# A nanobody against a Corynebacterium DUF4143 protein

An arginine on a β-strand of the target meets the starting nanobody in several ways at once: its backbone pairs with CDR2, its charge faces a glutamate, and its side chain rests against a framework tryptophan. The target is a DUF4143 domain-containing protein from Corynebacterium, and the sequence here may be just one domain of it.

Target: MLGANNQKLKEDLLTTGFLFESAVVHDLRIMVEALGGKIYHYRDSNGHEIDAVLTFPDGRWAAVEIKLGAKAALNAQDSLKKAVAQIKAAQPPAFLAIISGNGPTLTLGENTITFPLSSLGWHGK

Starting nanobody: QVQLVESGGGSVQPGESLRLSCQASGRDTDLNAMAWYRQAPGKQRELVARINKSEIEIYGDSAWGRFTISRDNTRNTVYLQMTSLNVEDTAVYYCNGQNYAGFFVPPGDSYWGRGTQVTVSS

Modelled complex:
Amino acid sequence: MLGANNQKLKEDLLTTGFLFESAVVHDLRIMVEALGGKIYHYRDSNGHEIDAVLTFPDGRWAAVEIKLGAKAALNAQDSLKKAVAQIKAAQPPAFLAIISGNGPTLTLGENTITFPLSSLGWHGK
Amino acid sequence: QVQLVESGGGSVQPGESLRLSCQASGRDTDLNAMAWYRQAPGKQRELVARINKSEIEIYGDSAWGRFTISRDNTRNTVYLQMTSLNVEDTAVYYCNGQNYAGFFVPPGDSYWGRGTQVTVSS
Repeated sequence: MLGANNQKLKEDLLTTGFLFESAVVHDLRIMVEALGGKIYHYRDSNGHEIDAVLTFPDGRWAAVEIKLGAKAALNAQDSLKKAVAQIKAAQPPAFLAIISGNGPTLTLGENTITFPLSSLGWHGK
Repeated sequence: QVQLVESGGGSVQPGESLRLSCQASGRDTDLNAMAWYRQAPGKQRELVARINKSEIEIYGDSAWGRFTISRDNTRNTVYLQMTSLNVEDTAVYYCNGQNYAGFFVPPGDSYWGRGTQVTVSS
């Protein structure tokens, strides 16, 4: 096994994941702003991050994780819920979402859904 | 009853760093959340970053990956470490403080500093 090839592969995967996250955030921002909302990024003192926190004028909010790979998306639910539990807000999140590159569309539990990026653009960009 | 005073602004070249500070003084300086906003000419004021007493941070899209907010509750001070500055970061940066939690809502009853200019130009 060649260590240099493993390093290059890891760097390429990290770069691709970063580009994918940036593209998803761009699309989310357009949609959220069209609805009068705002998009933010979350970090806590334990290093937990939420890729996008969406807020809307009526006080509703949502949290979104972004994972390029379908397996990573299916495994992200617990981490997302832990980060959301630390957010003090007037009401619970309206939904939690995990957006993937090509994963399935599934309900992962109460108010949590995963779906591919192509589903985000379906209804009126 | 709270006064917010920003410092650390200035002129820098693209790619450089600045650290902004904002100190709260006056009565009831134990603010639940502190934040940095900015306003570039001709644009609306936008959130850069916000931090609460539990050190939970949120960032506006333009700041993510480049700026870091932190606070020192013993000195009632909030900081913004800005790195990889570019021309689009040129703006007046305002400190904001809020006594009541509204983590994701715009500040209602809140305190504003007078702002500090950051200029990024070659």

All structures are computed predictions, and outcomes are judged from their interfaces rather than measured. Each candidate is a mutation of the template, meaning the best design so far. Numbering runs sequentially along each chain and follows no antibody scheme.

## The CDR2 strand

The first candidate is Glu57→Asn in CDR2. The glutamate pairs its backbone with target Arg43, lies against that residue and forms a salt bridge to it. With asparagine, the binder is predicted to hold the target less firmly. No reliable pose emerges, so the new contacts are unknown. The starting interface may depend on the glutamate's charge or reach, and the template stays as it is.

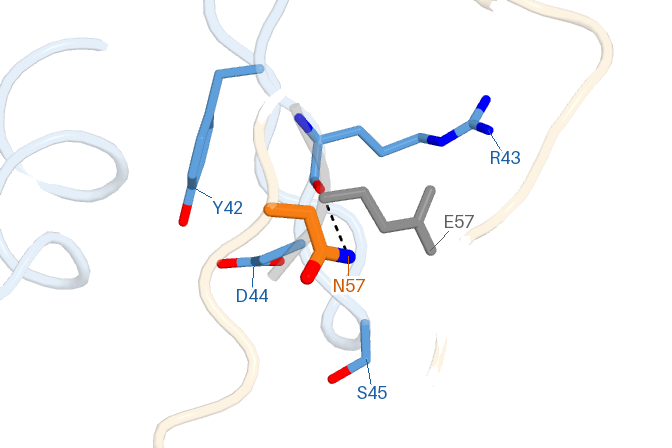
Binder Glu57→Asn, with the old side chain gray, the new one orange, and target Tyr42, Arg43, Asp44 and Ser45 blue. The close-ups each come from a single predicted structure, whose polar contacts are dashed; the text counts only contacts that most of the models share.

Tyr59→Thr changes a binder residue whose backbone hydrogen-bonds to that of target His41. In the model, this mutation seems to do nothing to binding. Threonine keeps the backbone bond, while binder Ile56 picks up target Asp44 and binder Asp61 picks up target Ile39. The ring appears dispensable here, perhaps because threonine also sits comfortably in a strand. The template keeps tyrosine.

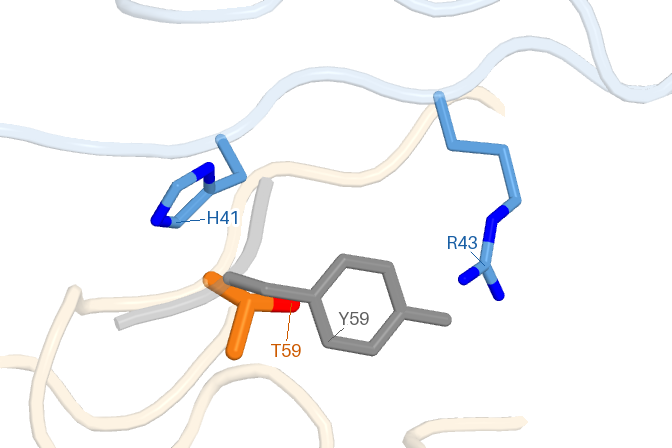
Binder Tyr59→Thr beside target His41 and Arg43.

Glu57→Trp puts a large aromatic group in place of the acid that pairs with target Arg43. The sequence containing it is predicted to bind more loosely and is set aside. Its placement on the target is uncertain, so I cannot separate the cost of added bulk from that of losing the glutamate.

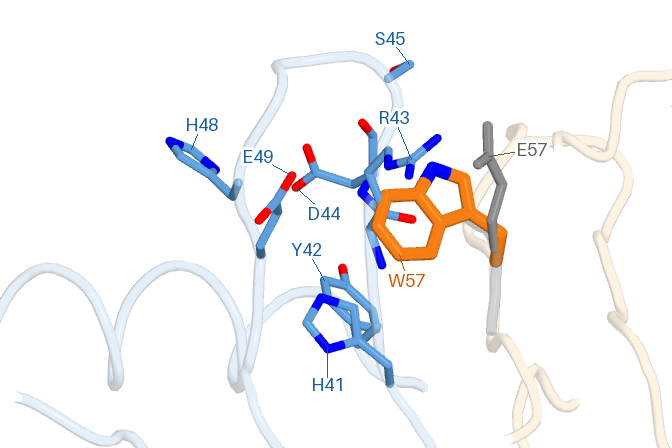
Binder Glu57→Trp laid onto the template's pose, near target His41, Arg43, His48 and Glu49.

Glu57→Asp keeps the charge facing target Arg43 but shortens the side chain by one methylene. This variant is expected to lose affinity. Again there is no dependable pose to inspect. A negative charge alone apparently cannot stand in for glutamate in the starting design, which remains the template.

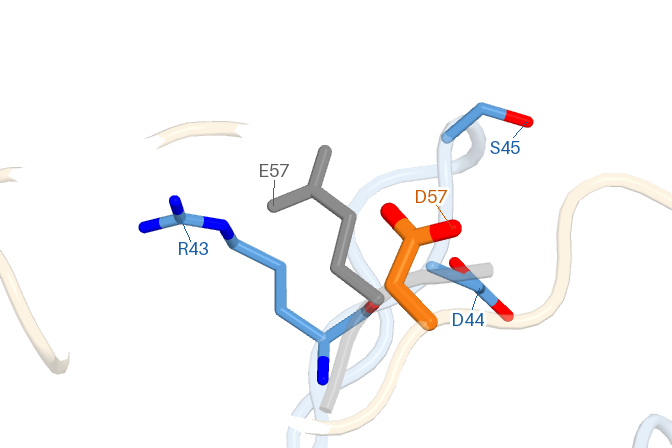
Binder Glu57→Asp with target Arg43, Asp44 and Ser45.

Next door, Ile58→Thr alters the binder side chain that rests on target Tyr40. The predicted call is reduced binding, and isoleucine stays. The complex cannot be modelled with confidence. Threonine retains the β-branch but is smaller and more polar, so my inference is that it covers the tyrosine ring less well.

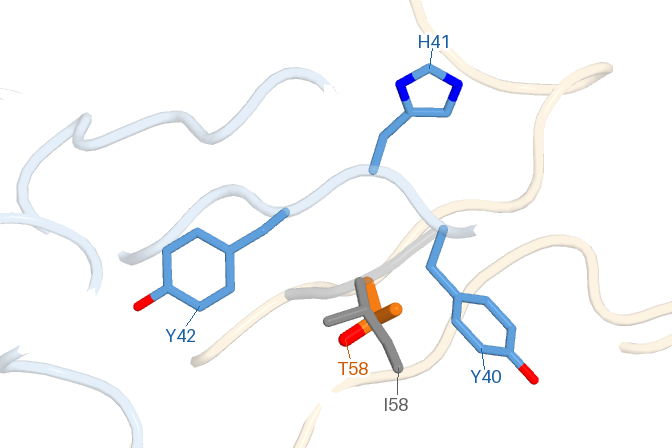
Binder Ile58→Thr with target Tyr40, His41 and Tyr42.

## The loops beside the strand

Ala101→Asp places an acid in CDR3, where the alanine has no consistent contact with the target. For this variant, modelled binding probably improves. The aspartate lies against target Lys88 and forms a salt bridge with it. An idle position thus acquires a partner of opposite charge, which plausibly anchors CDR3 to this target loop. The candidate becomes the template.

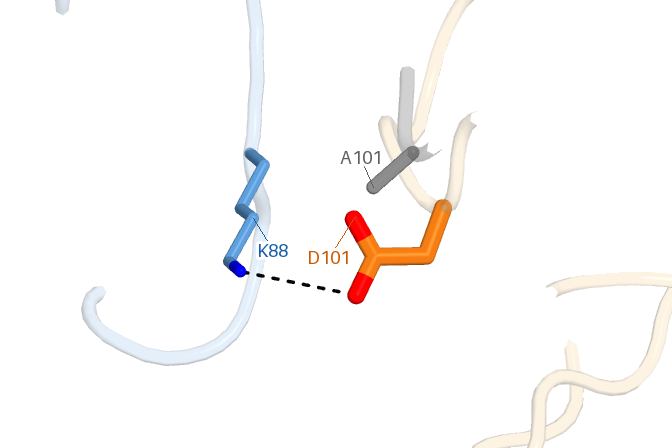
Binder Ala101→Asp beside target Lys88, with the old binder laid onto the new pose.

Ile56→Gln swaps a CDR2 hydrocarbon, currently touching target Tyr42 and Gln86, for a longer side chain ending in an amide. With glutamine, the binder is predicted to hold the target more firmly. The new residue nestles against target Tyr42, Asp44 and Ile87, and hydrogen-bonds to Tyr42 and the backbone of Gln86 and Lys88. Binder Ile58 also reaches target Tyr42, while binder Glu57 loses its close packing on target Arg43.

The likely reason for the gain is that this niche offers polar groups that an amide can satisfy and isoleucine cannot. Gln56 joins Asp101 in the template.

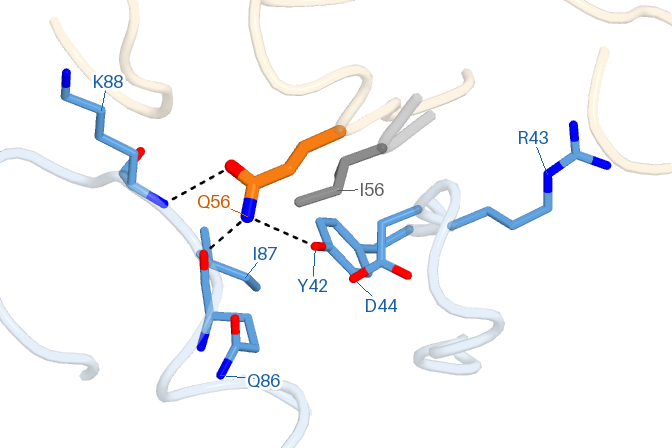
Binder Ile56→Gln among target Tyr42, Asp44, Gln86, Ile87 and Lys88.

Val105→Arg puts a long cation at a CDR3 position with no lasting target contact. The resulting sequence is computed to bind about as tightly as the template. Arginine finds no steady partner either, although binder Ser54 gains a hydrogen bond to target Lys88. The position seems to lie outside the working interface, and valine is retained.

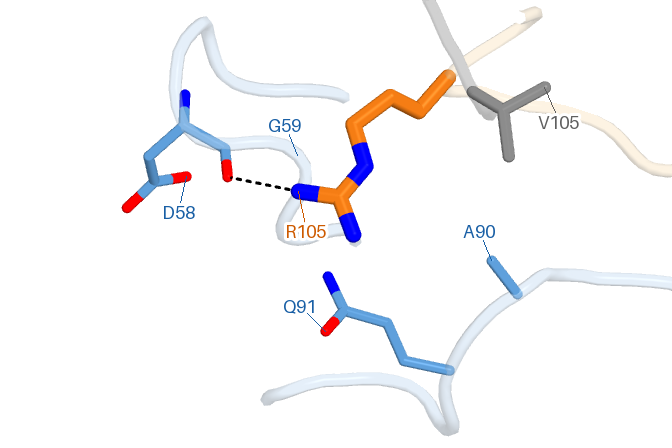
Binder Val105→Arg with target Asp58, Gly59, Ala90 and Gln91.

Gly102→Asp adds a side chain where CDR3 only grazes target Lys88. The variant is expected to keep roughly the template's affinity. Aspartate contacts target Ala89 and Ala90 and hydrogen-bonds to the backbone of the latter. Those gains may be offset by the cost of stripping water from a carboxylate or giving up glycine's freedom. The mutation is not carried forward.

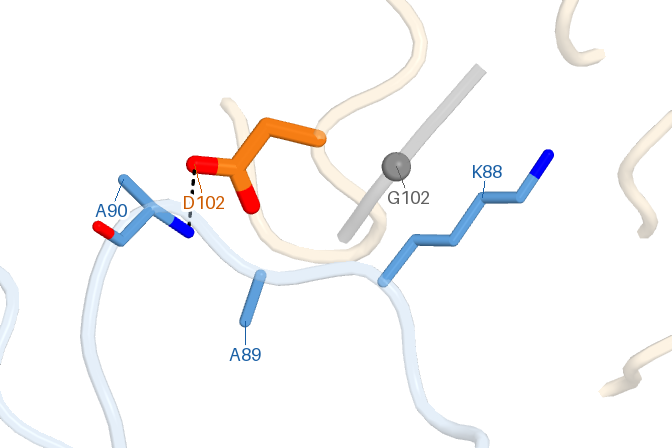
Binder Gly102→Asp beside target Lys88, Ala89 and Ala90.

Glu55→Asp shortens a CDR2 acid that brushes target Arg43, Asp44 and Ser45. Here the prediction is essentially no effect on binding. Aspartate makes the same glancing contacts, and binder Gln56 loses its bond to the backbone of target Lys88 at no evident cost. Side-chain length seems to matter little at so light a contact, and the template is unchanged.

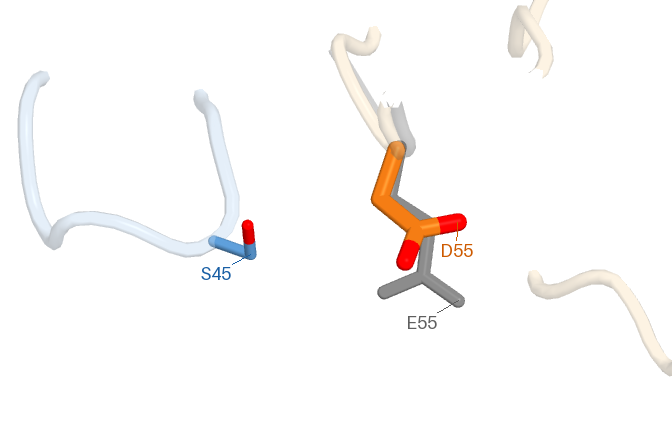
Binder Glu55→Asp next to target Ser45.

## Along the paired backbones

Tyr59→Asp brings a charge to the binder residue that pairs with the backbone of target His41. For this variant, predicted binding deteriorates sharply, and no trustworthy pose is found. Since threonine is tolerated on the earlier template, loss of the ring is unlikely to be the whole story. Aspartate is a poor strand former and is costly to shield from water, and either property could upset the pairing. Tyrosine stays.

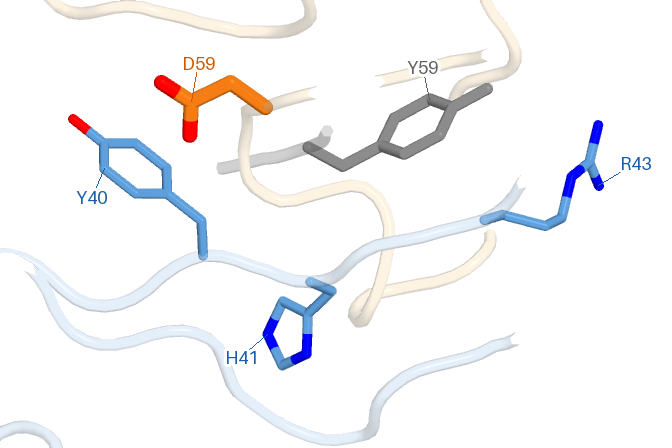
Binder Tyr59→Asp laid onto the template's pose, with target Tyr40, His41 and Arg43.

Gln56→Tyr replaces the amide that bonds to target Tyr42 and the backbone of Gln86 and Lys88, and that also touches Asp44 and Ile87. With tyrosine, the modelled binder holds the target far less firmly. The ring still meets target Tyr42 and Asp44, but the hydrogen bonds and the Ile87 contact disappear. A new contact between binder Phe103 and target Val53 does not compensate. A rigid ring probably cannot place its hydroxyl where the amide fits, and the template keeps glutamine.

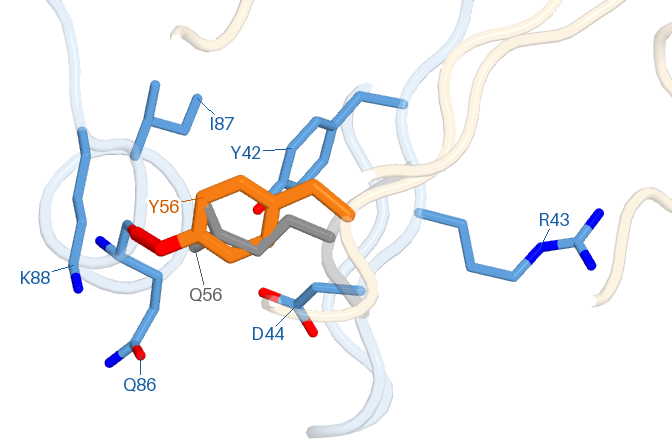
Binder Gln56→Tyr among target Tyr42, Asp44, Gln86, Ile87 and Lys88.

Glu57→Asp now returns on the template carrying Gln56 and Asp101, where the glutamate has both a backbone bond and a salt bridge to target Arg43. This time the mutation seems to leave computed binding about the same. Aspartate keeps the backbone bond and loses the bridge. Meanwhile binder Glu55 pairs its backbone with target Ser45, and binder Gln56 gains a hydrogen bond to target Gln86. A better anchored interface may absorb a change that the starting design cannot. The mutation is not adopted.

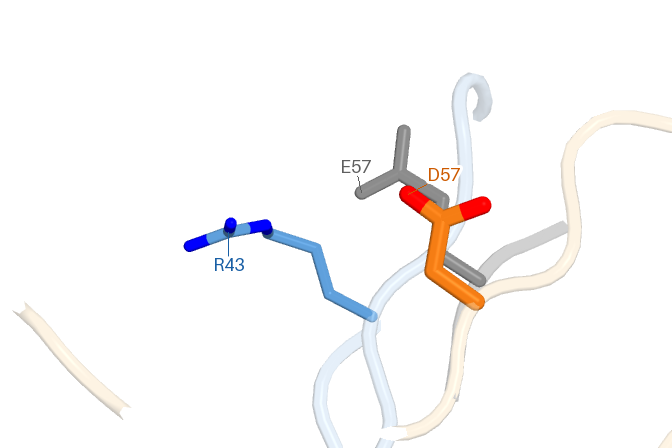
Binder Glu57→Asp beside target Arg43.

Glu57→Leu removes that same salt-bridging acid in favor of a hydrocarbon. The sequence containing leucine is predicted to bind more loosely and is dropped. Backbone pairing with target Arg43 survives without the bridge. Binder Gln56 loses its bond to the backbone of target Lys88, while binder Phe103 gains contact with target Val53. Aspartate also lacks the bridge, so that loss alone cannot explain the result; leucine may fit the local strand less well.

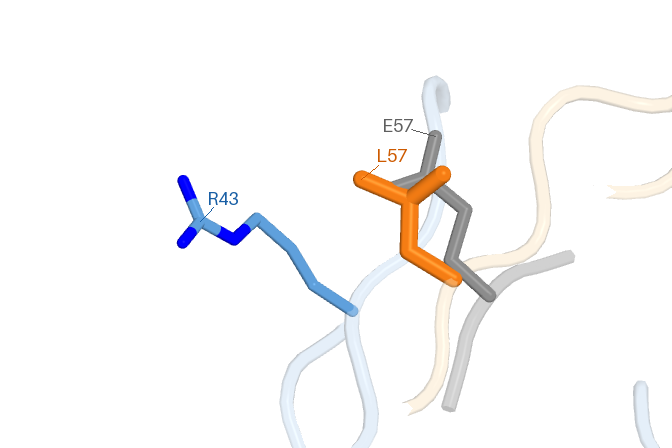
Binder Glu57→Leu beside target Arg43.

## The hydrophobic patch under CDR3

Phe104→Leu trims a CDR3 side chain that lies across target Val53, Thr55 and Trp61. This variant is expected to gain a great deal of affinity. Leucine keeps target Thr55 and Trp61 but lets go of Val53. Over in CDR2, binder Ser54 gains a hydrogen bond to target Lys88, and binder Glu55 bonds to target Ser45 both through backbone pairing and through a further hydrogen bond. Binder Ile58 loses contact with target Tyr42.

The leucine's own contacts do not explain so large a gain. My reading is that a smaller hydrophobic group lets the nanobody settle so that CDR2 pairs farther along the target. Leu104 enters the template.

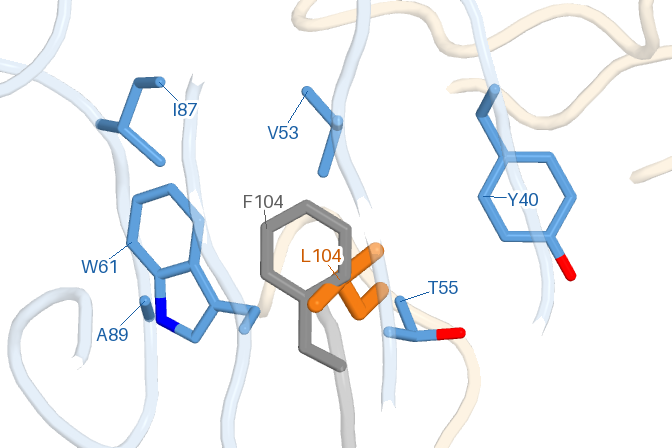
Binder Phe104→Leu among target Tyr40, Val53, Thr55, Trp61, Ile87 and Ala89.

## CDR2 and its flanks

Glu57→Ile puts a β-branched hydrocarbon in place of the acid that shares a backbone bond and a salt bridge with target Arg43. The predicted call is no real change in binding. The backbone bond persists, but the bridge goes, as do the contacts of binder Tyr59 with target Arg43 and a hydrogen bond from binder Glu55 to target Ser45. Isoleucine's preference for strands may offset these losses, though it is tested on a different template from leucine, so the comparison is loose. Glutamate remains.

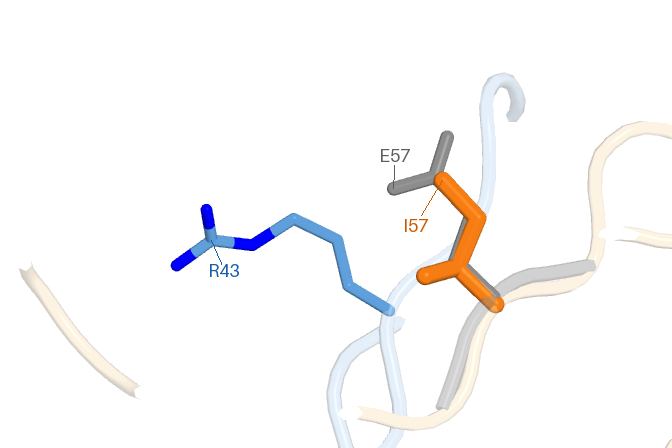
Binder Glu57→Ile beside target Arg43.

Asn52→Asp turns an amide into an acid at a CDR2 position that just skims target Lys88. For this variant, computed binding deteriorates badly. Aspartate makes no stable target contact despite the nearby lysine. Binder Ser54 no longer rests on target Lys88, and binder Glu55 loses its bonds to target Ser45. I suspect that asparagine helps shape the CDR2 turn, and that another acid near binder Glu55 and Glu57 disturbs it. The template keeps asparagine.

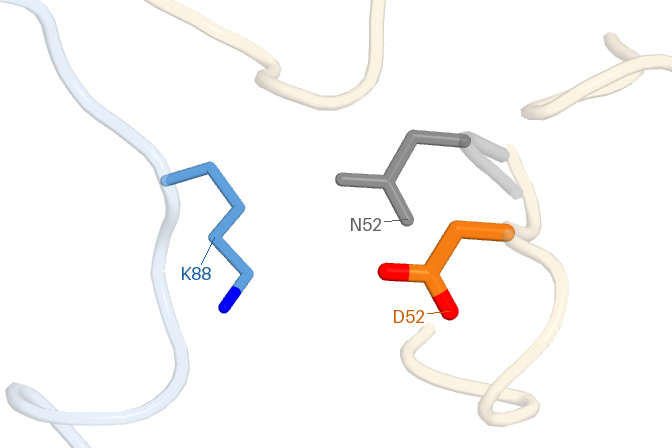
Binder Asn52→Asp near target Lys88.

Ile58→Met offers target Tyr40 a longer, unbranched partner in place of the isoleucine resting on it. With methionine, the binder is predicted to hold the target much less firmly, and the mutation is discarded. The Tyr40 contact remains, but binder Gln56 loses target Asp44, and binder Phe103 loses target Trp61 and Ala89. Taken with the threonine result, this suggests that the position needs both hydrophobicity and a compact, branched shape to seat the neighboring loops.

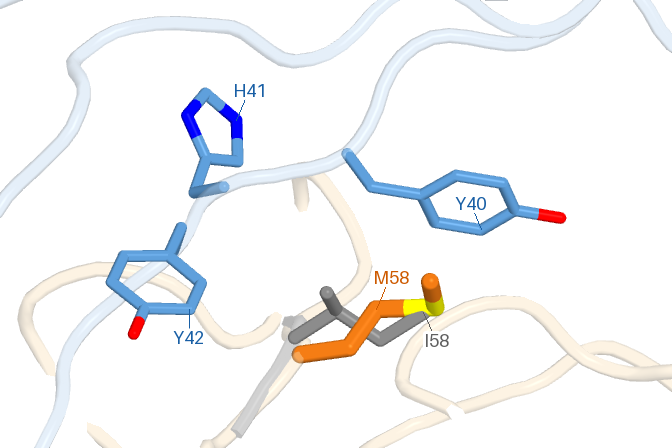
Binder Ile58→Met with target Tyr40, His41 and Tyr42.

## The whole interface

The best design carries Ile56→Gln, Ala101→Asp and Phe104→Leu. It is predicted to bind far better than the starting nanobody, and its interface is modelled with confidence.

Final nanobody: QVQLVESGGGSVQPGESLRLSCQASGRDTDLNAMAWYRQAPGKQRELVARINKSEQEIYGDSAWGRFTISRDNTRNTVYLQMTSLNVEDTAVYYCNGQNYDGFLVPPGDSYWGRGTQVTVSS

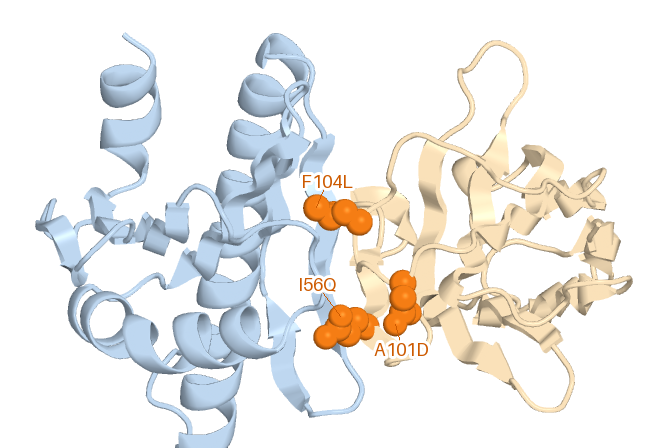
The final complex, with the target pale blue, the binder pale orange and the side chains that differ from the start as orange spheres.

The predictions favor a binder that lays CDR2 along the target's strand, with the backbones of binder residues 55, 57 and 59 paired to target Ser45, Arg43 and His41. The framework supports this arrangement, though no mutation tests it: binder Leu47 rests on target Tyr40, binder Asp61 bridges to target Arg29, and binder Trp64 covers target His41, Arg43 and Glu49.

Within CDR2, they favor glutamine at 56 to reach the target loop's backbone, isoleucine at 58 against target Tyr40, and neutral asparagine at 52. Nothing tried beats glutamate at 57, although its salt bridge appears dispensable on later templates. In CDR3, they favor an acid at 101 facing target Lys88 and leucine over phenylalanine at 104, beside the binder's Phe103, which spreads across the hydrophobic patch.

The binder changes to avoid, on these predictions, are aspartate at 52 or 59, tyrosine at 56, and threonine or methionine at 58. Asparagine, tryptophan and leucine at 57 also cost predicted affinity where tried, as does aspartate on the starting design. Throughout, the models favor side chains that suit their own partners while leaving the backbone pairing and neighboring loops well seated.